# Mutating a nanobody against a Herbaspirillum ASCH domain protein

The target is an ASCH domain-containing protein from Herbaspirillum. Its site combines strands bearing nonpolar side chains with neighbouring helices and loops rich in aromatic residues.

Target sequence: MSILVLNLKRIYFDSIRIGTKGEEYRLCTPYWQKRLAGRDYDAIEIRLGYPANHELEKIMLFAWHGYRRTKLTHPHFGPEEVEVYAIDLSERLS

Starting nanobody: QVQLVESGGGSVQAGGSLRLSCAASGTLSDGFTMGWFRQAPGKEREGVAALTRRSGYTYYADSVKGRFTVSLDNAKNTVYLQMNSLKPEDTALYYCAADDFESVFLLLQSLYDYWGQGTQVTVSA

Predicted starting complex, target first:
């Protein structure tokens, strides 16, 4: 059983939990390329911070549906684009 | 709890170089991000350079690209800012900041939880 674990700040964790955020972003780096490209995970664990395994309220489980490559900008830092992997979080399992 | 201590500030003539250090004590995650910010008199604090430990990604403000280099000593949990070809407009109080998470917007100061006290850099014409 292979699980992709992603640790998030509360603001992003809460947005995913309430359904306003349907993707999670990671920088397009060799580290994330290795963890994402060609991988067929059984699930994604979205964790609030770095919880203990028994802190189930801080852990969400999602189905793995892959990712896409895209560019993001920040409205307050001008036109600079950051290339990211956008990991699909459309199907929550638990 | 993380504490950050900057050092290496000082006065130099335009065209000179300085190396700032930021030592982190306490526990940071393997995915931590560290950034340098600066505030000149009468101006808003702005991002300068940042890096991520896990991915090794670095990002620079346009005003410092090609002149400043950020690097990490993993063994010491210390981030350096090498500042070359310094200009009078680089004069500012330089802050180190850290976060336990890998952000995609590395120069967004509102996402950094830990801050140092700052070290002064003064560049004379």

Numbering is sequential along each chain, without an antibody scheme. At the start, the binder's CDR3 reaches from target K9 across Y25 and L27 to the H74 loop, CDR2 lies by target T29, Y31 and W32, and CDR1 meets target Y50. All structures and outcomes are computed rather than measured, with each mutation's effect inferred from how a structure prediction model rates the interface. Each variant is built on the best design so far, the incumbent, and compared with it.

1. R54L+F101L leaves the predicted chance of binding about the same. In CDR2, leucine rests against target Y31 as arginine did. In CDR3, L101 keeps the phenylalanine's contacts with target N7, L8, K9 and Y50, losing only G49. Leucine seems an adequate substitute at both positions, but the starting design remains the incumbent.

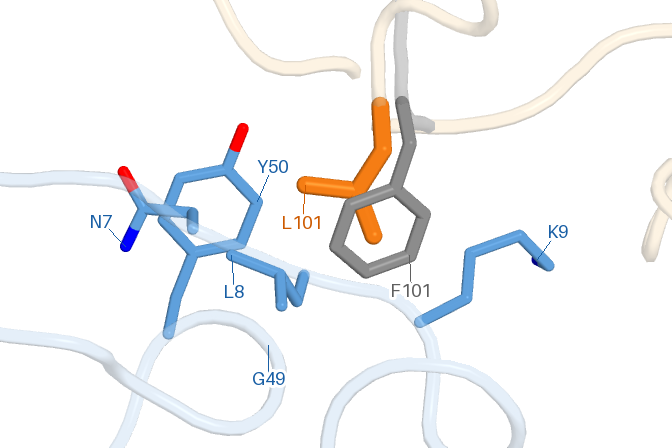
F101L beside target N7, L8, K9, G49 and Y50, with the old side chain gray, the new one orange and target residues blue. Each close-up shows one of several predicted models, with close polar atoms joined by dashes; a bond that most other predictions lack is treated as absent in the text.

2. D99K+E102V is far less likely to bind, by the model. In the incumbent's CDR3, D99 forms a salt bridge with target K9, while E102 lies against target L27 and hydrogen-bonds to W32. The variant cannot be placed reliably, plausibly because it sets lysine against lysine and removes a hydrogen-bond acceptor.

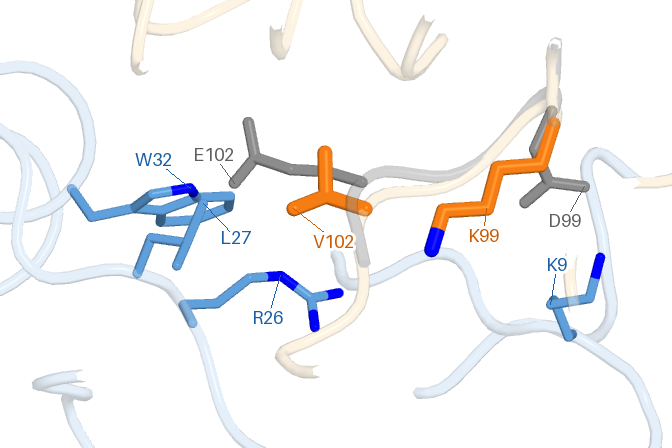
D99K and E102V laid onto the incumbent's pose, with target K9, R26, L27 and W32.

3. With Y59R+F101E+S103W, the model finds binding less likely. Binder R59 loses the tyrosine's hydrogen bond to target E80, and E101 gives up the phenylalanine's broad contact, only grazing target W32 and Y50. Binder W103 now covers target L8 and K9, but apparently cannot compensate, and binder S29 and D100 also lose interactions with target Y50.

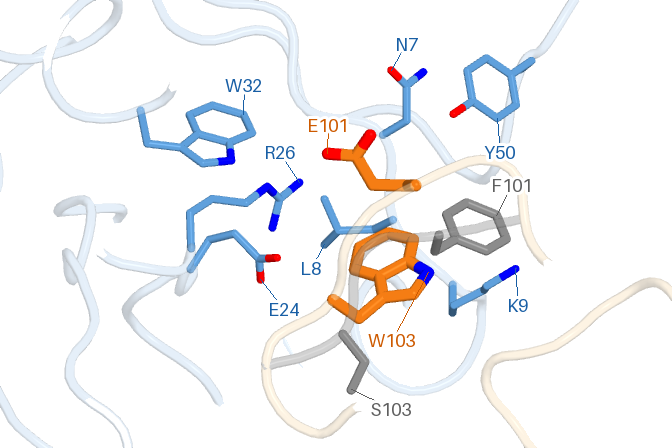
F101E and S103W among target residues including L8, K9, W32 and Y50.

4. S55I+F105S makes predicted binding far less likely. Binder S55 had hydrogen-bonded to target T29 and W32, and F105 had nestled against target L72, T73, H74 and V82. No dependable arrangement emerges for the variant, so the cause could be added bulk at 55, the missing ring at 105, or both.

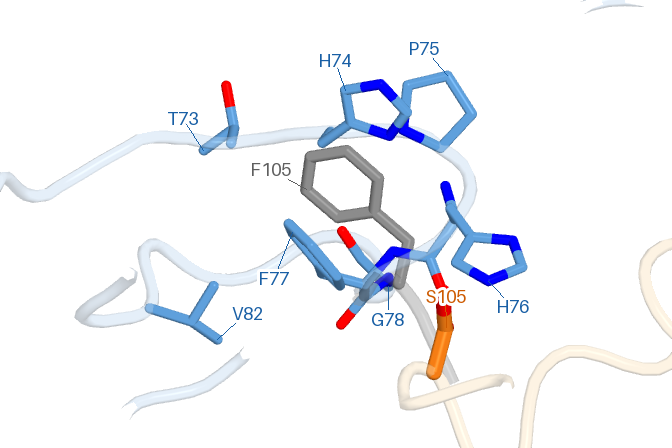
F105S with target T73 through G78 and V82.

5. S55G alone makes no real difference to the modelled likelihood of binding. Glycine gives up the hydrogen bonds to target T29 and W32, and binder E102 trades its own bond to target W32 for simple contact. The serine's hydroxyl therefore looks dispensable, and its loss is unlikely to explain variant 4.

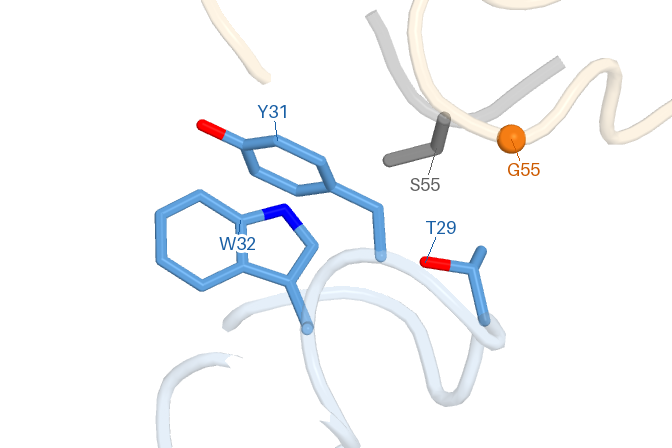
S55G near target T29, Y31 and W32.

6. The model rates S55F+F101S+F105Y far less likely to bind. The mutations put a large ring where serine met target T29, remove the ring lying on target N7 to K9, and add a hydroxyl near the target's H74 loop. Without a trustworthy structure or separate tests, their effects cannot be disentangled.

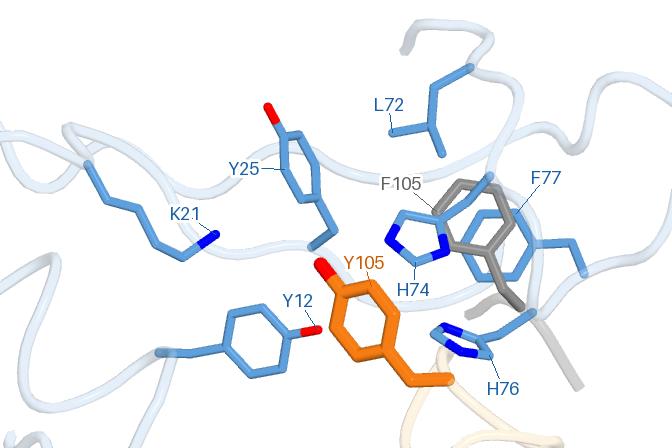
F105Y with target residues including Y25, L72, H74 and F77.

7. R54V+Y57V+F105Y is about as likely to bind as the incumbent, by the model. The valines preserve CDR2's contacts with target Y31, L27 and T29, suggesting that modest nonpolar groups suffice there. Binder Y105 loses target L72 and V82 but stays on H74 and hydrogen-bonds to the T73 backbone, perhaps an even exchange.

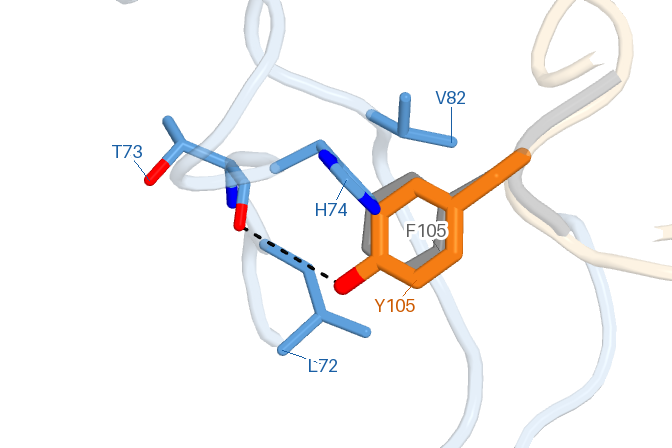
F105Y beside target L72, T73, H74 and V82.

8. L111E is predicted to be more likely to bind. This CDR3 position keeps its backbone hydrogen bond to target K9, and the glutamate adds a hydrogen bond to target Y12. A carboxylate can accept a bond from a tyrosine hydroxyl, as leucine's side chain cannot, which probably explains the gain. This variant becomes the incumbent.

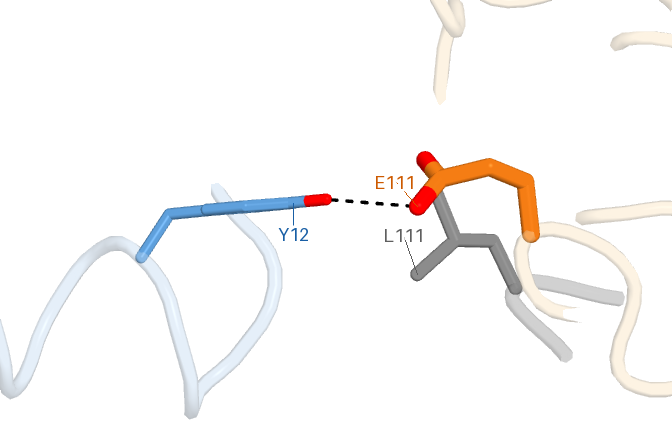
L111E next to target Y12.

9. For D99W+D100V+E111L, the computed chance of binding falls steeply. The binder loses the acids that paired with target K9 and Y12. Its D100 had bonded to target Y50 through the backbone, which valine could in principle still do. The variant's placement is uncertain, but the lost polar partnerships are a reasonable explanation.

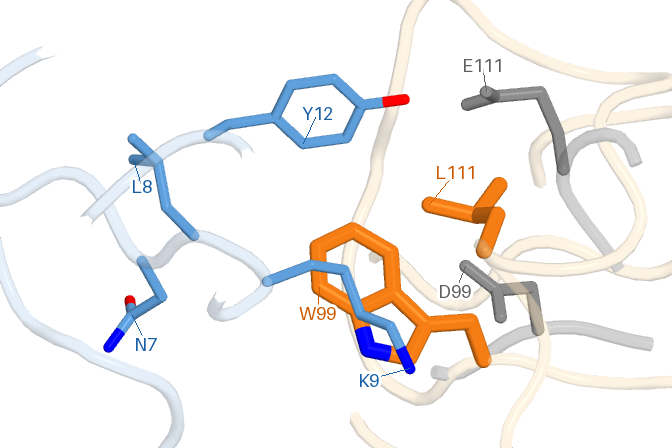
E111L and D99W with target N7, L8, K9 and Y12.

10. S103D+F105G is much less likely to bind in the model's view. Binder S103 had only brushed target L27, whereas F105 had covered the patch around target L72, H74 and V82. The model settles on no reliable complex. Removing the ring may leave that patch bare, though the new charge at 103 could also contribute.

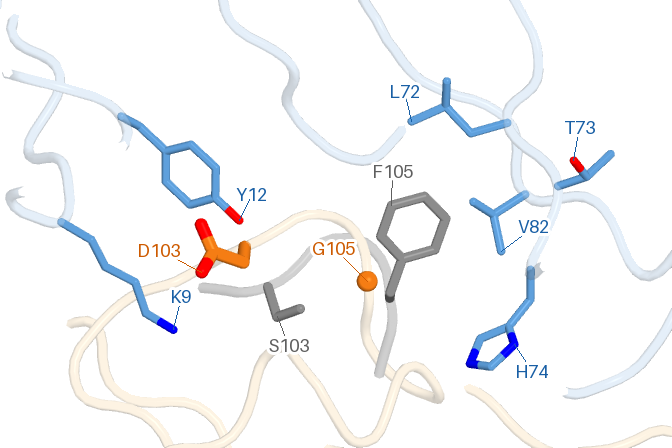
F105G and S103D with target K9, Y12, L72, T73, H74 and V82.

11. S55D+S103L raises the predicted likelihood of binding. Binder D55 keeps a hydrogen bond to target T29 and swaps the one to W32 for one to the Y31 backbone. Aspartate often suits such backbone groups near the start of a helix. Binder L103 makes only glancing contact, although L106 now meets target L27. Neither mutation can be credited alone, and both carry forward.

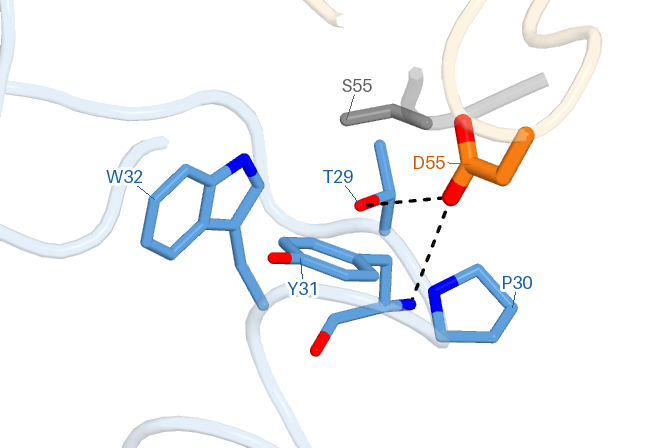
S55D beside target T29, P30, Y31 and W32.

12. D30R+R54L+V104I comes out level with the incumbent in its modelled chance of binding. Binder I104 adds target R26 and L27 to valine's contacts with Y25, V82 and V84. Binder L54 loses arginine's hydrogen bond to target Y31 while gaining contact with W32, and position 30 stays unengaged. Gains and losses may cancel.

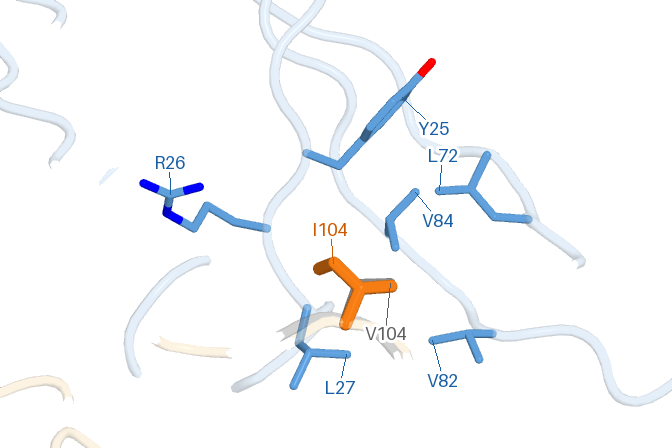
V104I among target Y25, R26, L27, L72, V82 and V84.

13. Binding is less likely with D55T+F105Y, according to the model. Binder T55 still touches target T29 and Y31 but makes neither of aspartate's hydrogen bonds, and Y105 loses contact with target F77 and V82. Since tyrosine was tolerated in variant 7, the cost may lie at 55 or depend on the surrounding sequence.

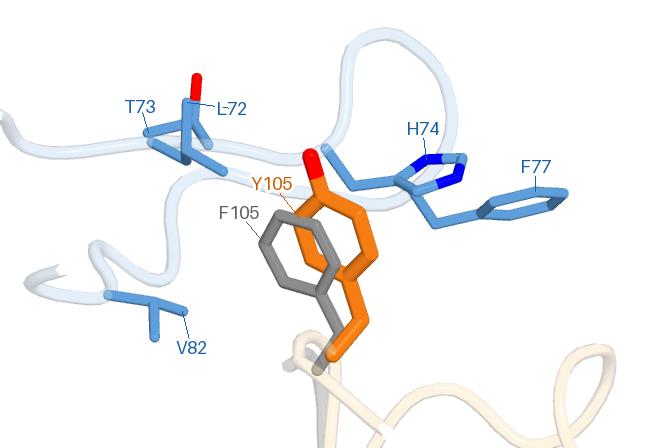
F105Y with target L72, T73, H74, F77 and V82.

14. D30R by itself leaves predicted binding essentially unchanged. Neither aspartate nor arginine holds a lasting contact with the target from this CDR1 position, which presumably explains why a full charge reversal is tolerated.

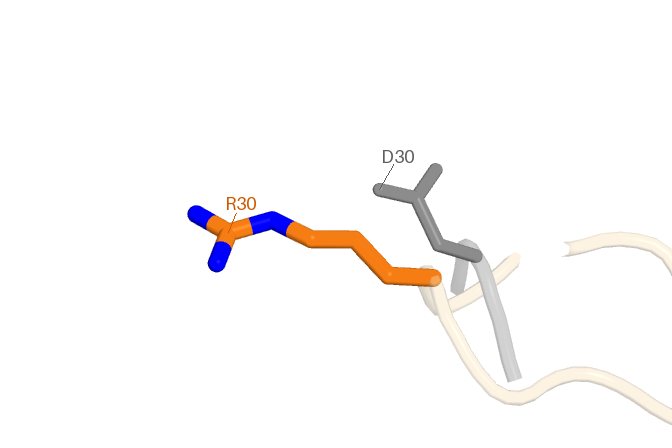
D30R, with no target residue close enough to draw.

15. D30R+R53S+R54L is neither more nor less likely to bind, by the model. Binder R30 just skims target Y31, and CDR2 position 53 has no stable partner before or after. Binder L54 stays against target Y31 without arginine's hydrogen bond, suggesting that this bond is not essential. Variant 11 remains the incumbent.

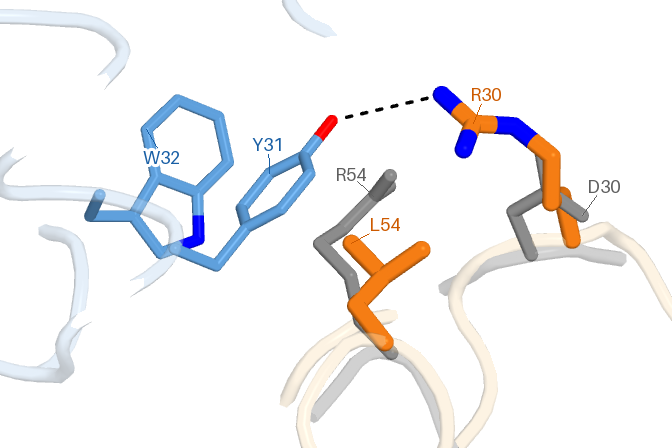
R54L and D30R near target Y31 and W32.

16. D55R+L107T sharply lowers the modelled chance of binding. Binder R55 no longer engages target T29 and Y31, perhaps being too long and unable to accept aspartate's hydrogen bonds. In CDR3, T107 exchanges leucine's nonpolar contact with target F77 for a hydrogen bond to target E80, while binder Y59 loses its bond to that same residue. Either mutation could be responsible.

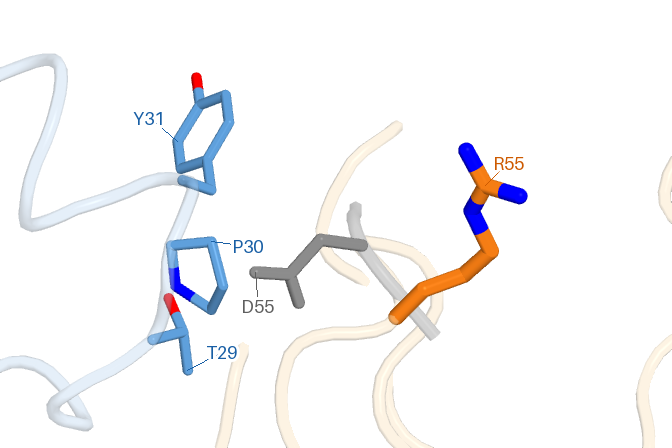
D55R with target T29, P30 and Y31.

17. The model judges D30R+R53S+V104I more likely to bind. Binder R30 and S53 form no persistent contacts, while I104, one carbon larger than valine, reaches target R26 and L27 as well as Y25, V82 and V84. Fuller coverage of the strands may help, but each mutation has already appeared in a neutral variant, so the contacts do not fully explain the gain. All three enter the incumbent.

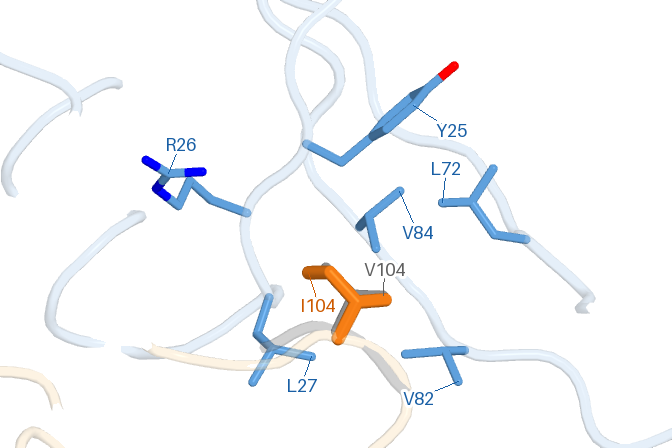
V104I against target Y25, R26, L27, L72, V82 and V84.

18. Y57F has no appreciable effect on the predicted likelihood of binding. Phenylalanine lies against target L27 and T29 just as tyrosine does, so the hydroxyl appears to add little at this CDR2 position. The incumbent keeps its tyrosine.

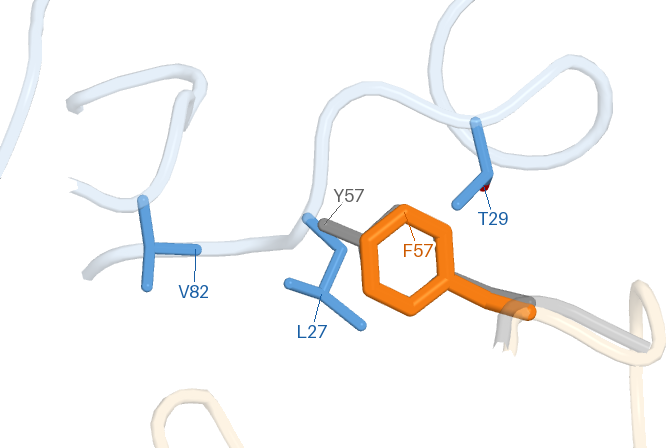
Y57F beside target L27, T29 and V82.

19. D55N+Y57L+D99L is far less likely to bind, the model predicts. Binder N55 hydrogen-bonds to target T29 and Y31, but L57 hardly reaches target L27 and T29. Binder L99 touches target K9 without pairing with its charge, and binder D113 loses its salt bridge there too, although E111 gains one. Disturbed pairing around the lysine is a plausible cause, though it is not isolated.

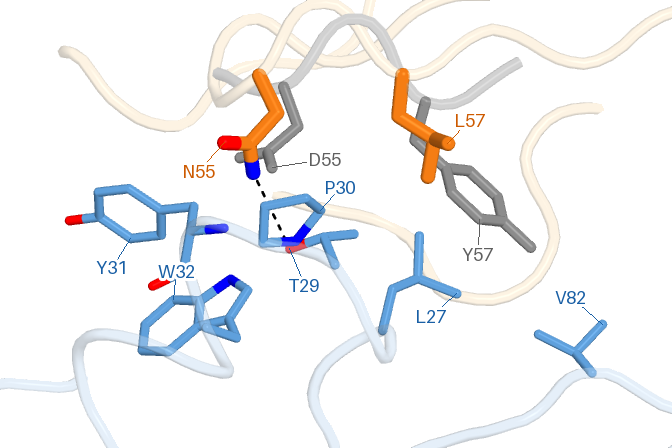
D55N and Y57L with target residues including L27, T29, Y31 and W32.

The best design is variant 17, which differs from the start by D30R+R53S+S55D+S103L+V104I+L111E. By the model it is far more likely to bind than the starting nanobody, and its interface is predicted with confidence.

Final nanobody: QVQLVESGGGSVQAGGSLRLSCAASGTLSRGFTMGWFRQAPGKEREGVAALTSRDGYTYYADSVKGRFTVSLDNAKNTVYLQMNSLKPEDTALYYCAADDFELIFLLLQSEYDYWGQGTQVTVSA

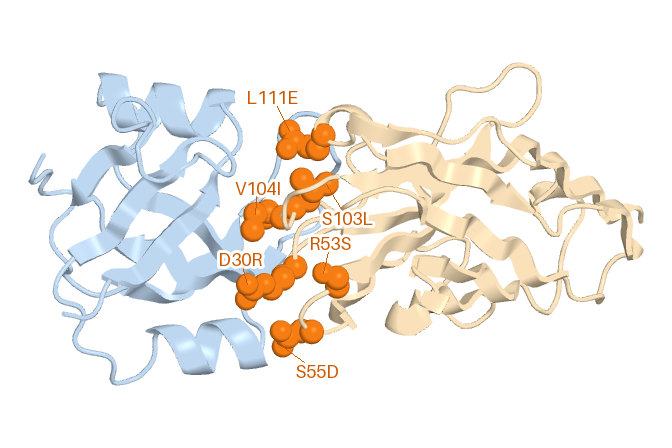
The final complex, with the target pale blue, the binder pale orange and side chains that differ from the start as orange spheres.

For this target, the predictions favor a CDR3 that combines acids with nonpolar bulk. Binder D99 and D113 pair with target K9, and E111 bonds to target Y12, the only gain traced to a single mutation. Binder F101 covers target N7 to K9 and Y50, where leucine also appears acceptable. Binder I104 spans the target's strands, while F105, L107 and L108 cover the region around target H74 and F77.

In CDR2, the favored design has a short hydrogen-bond acceptor, D55, by target T29 and Y31, and nonpolar surface at 57 against target L27. Binder positions 30, 53 and 54 appear permissive. The predictions argue against replacing the acid at 99, putting small or charged residues at 101, shrinking 105 to serine or glycine, and placing bulky residues at 55, although each of these warnings rests on variants with several mutations.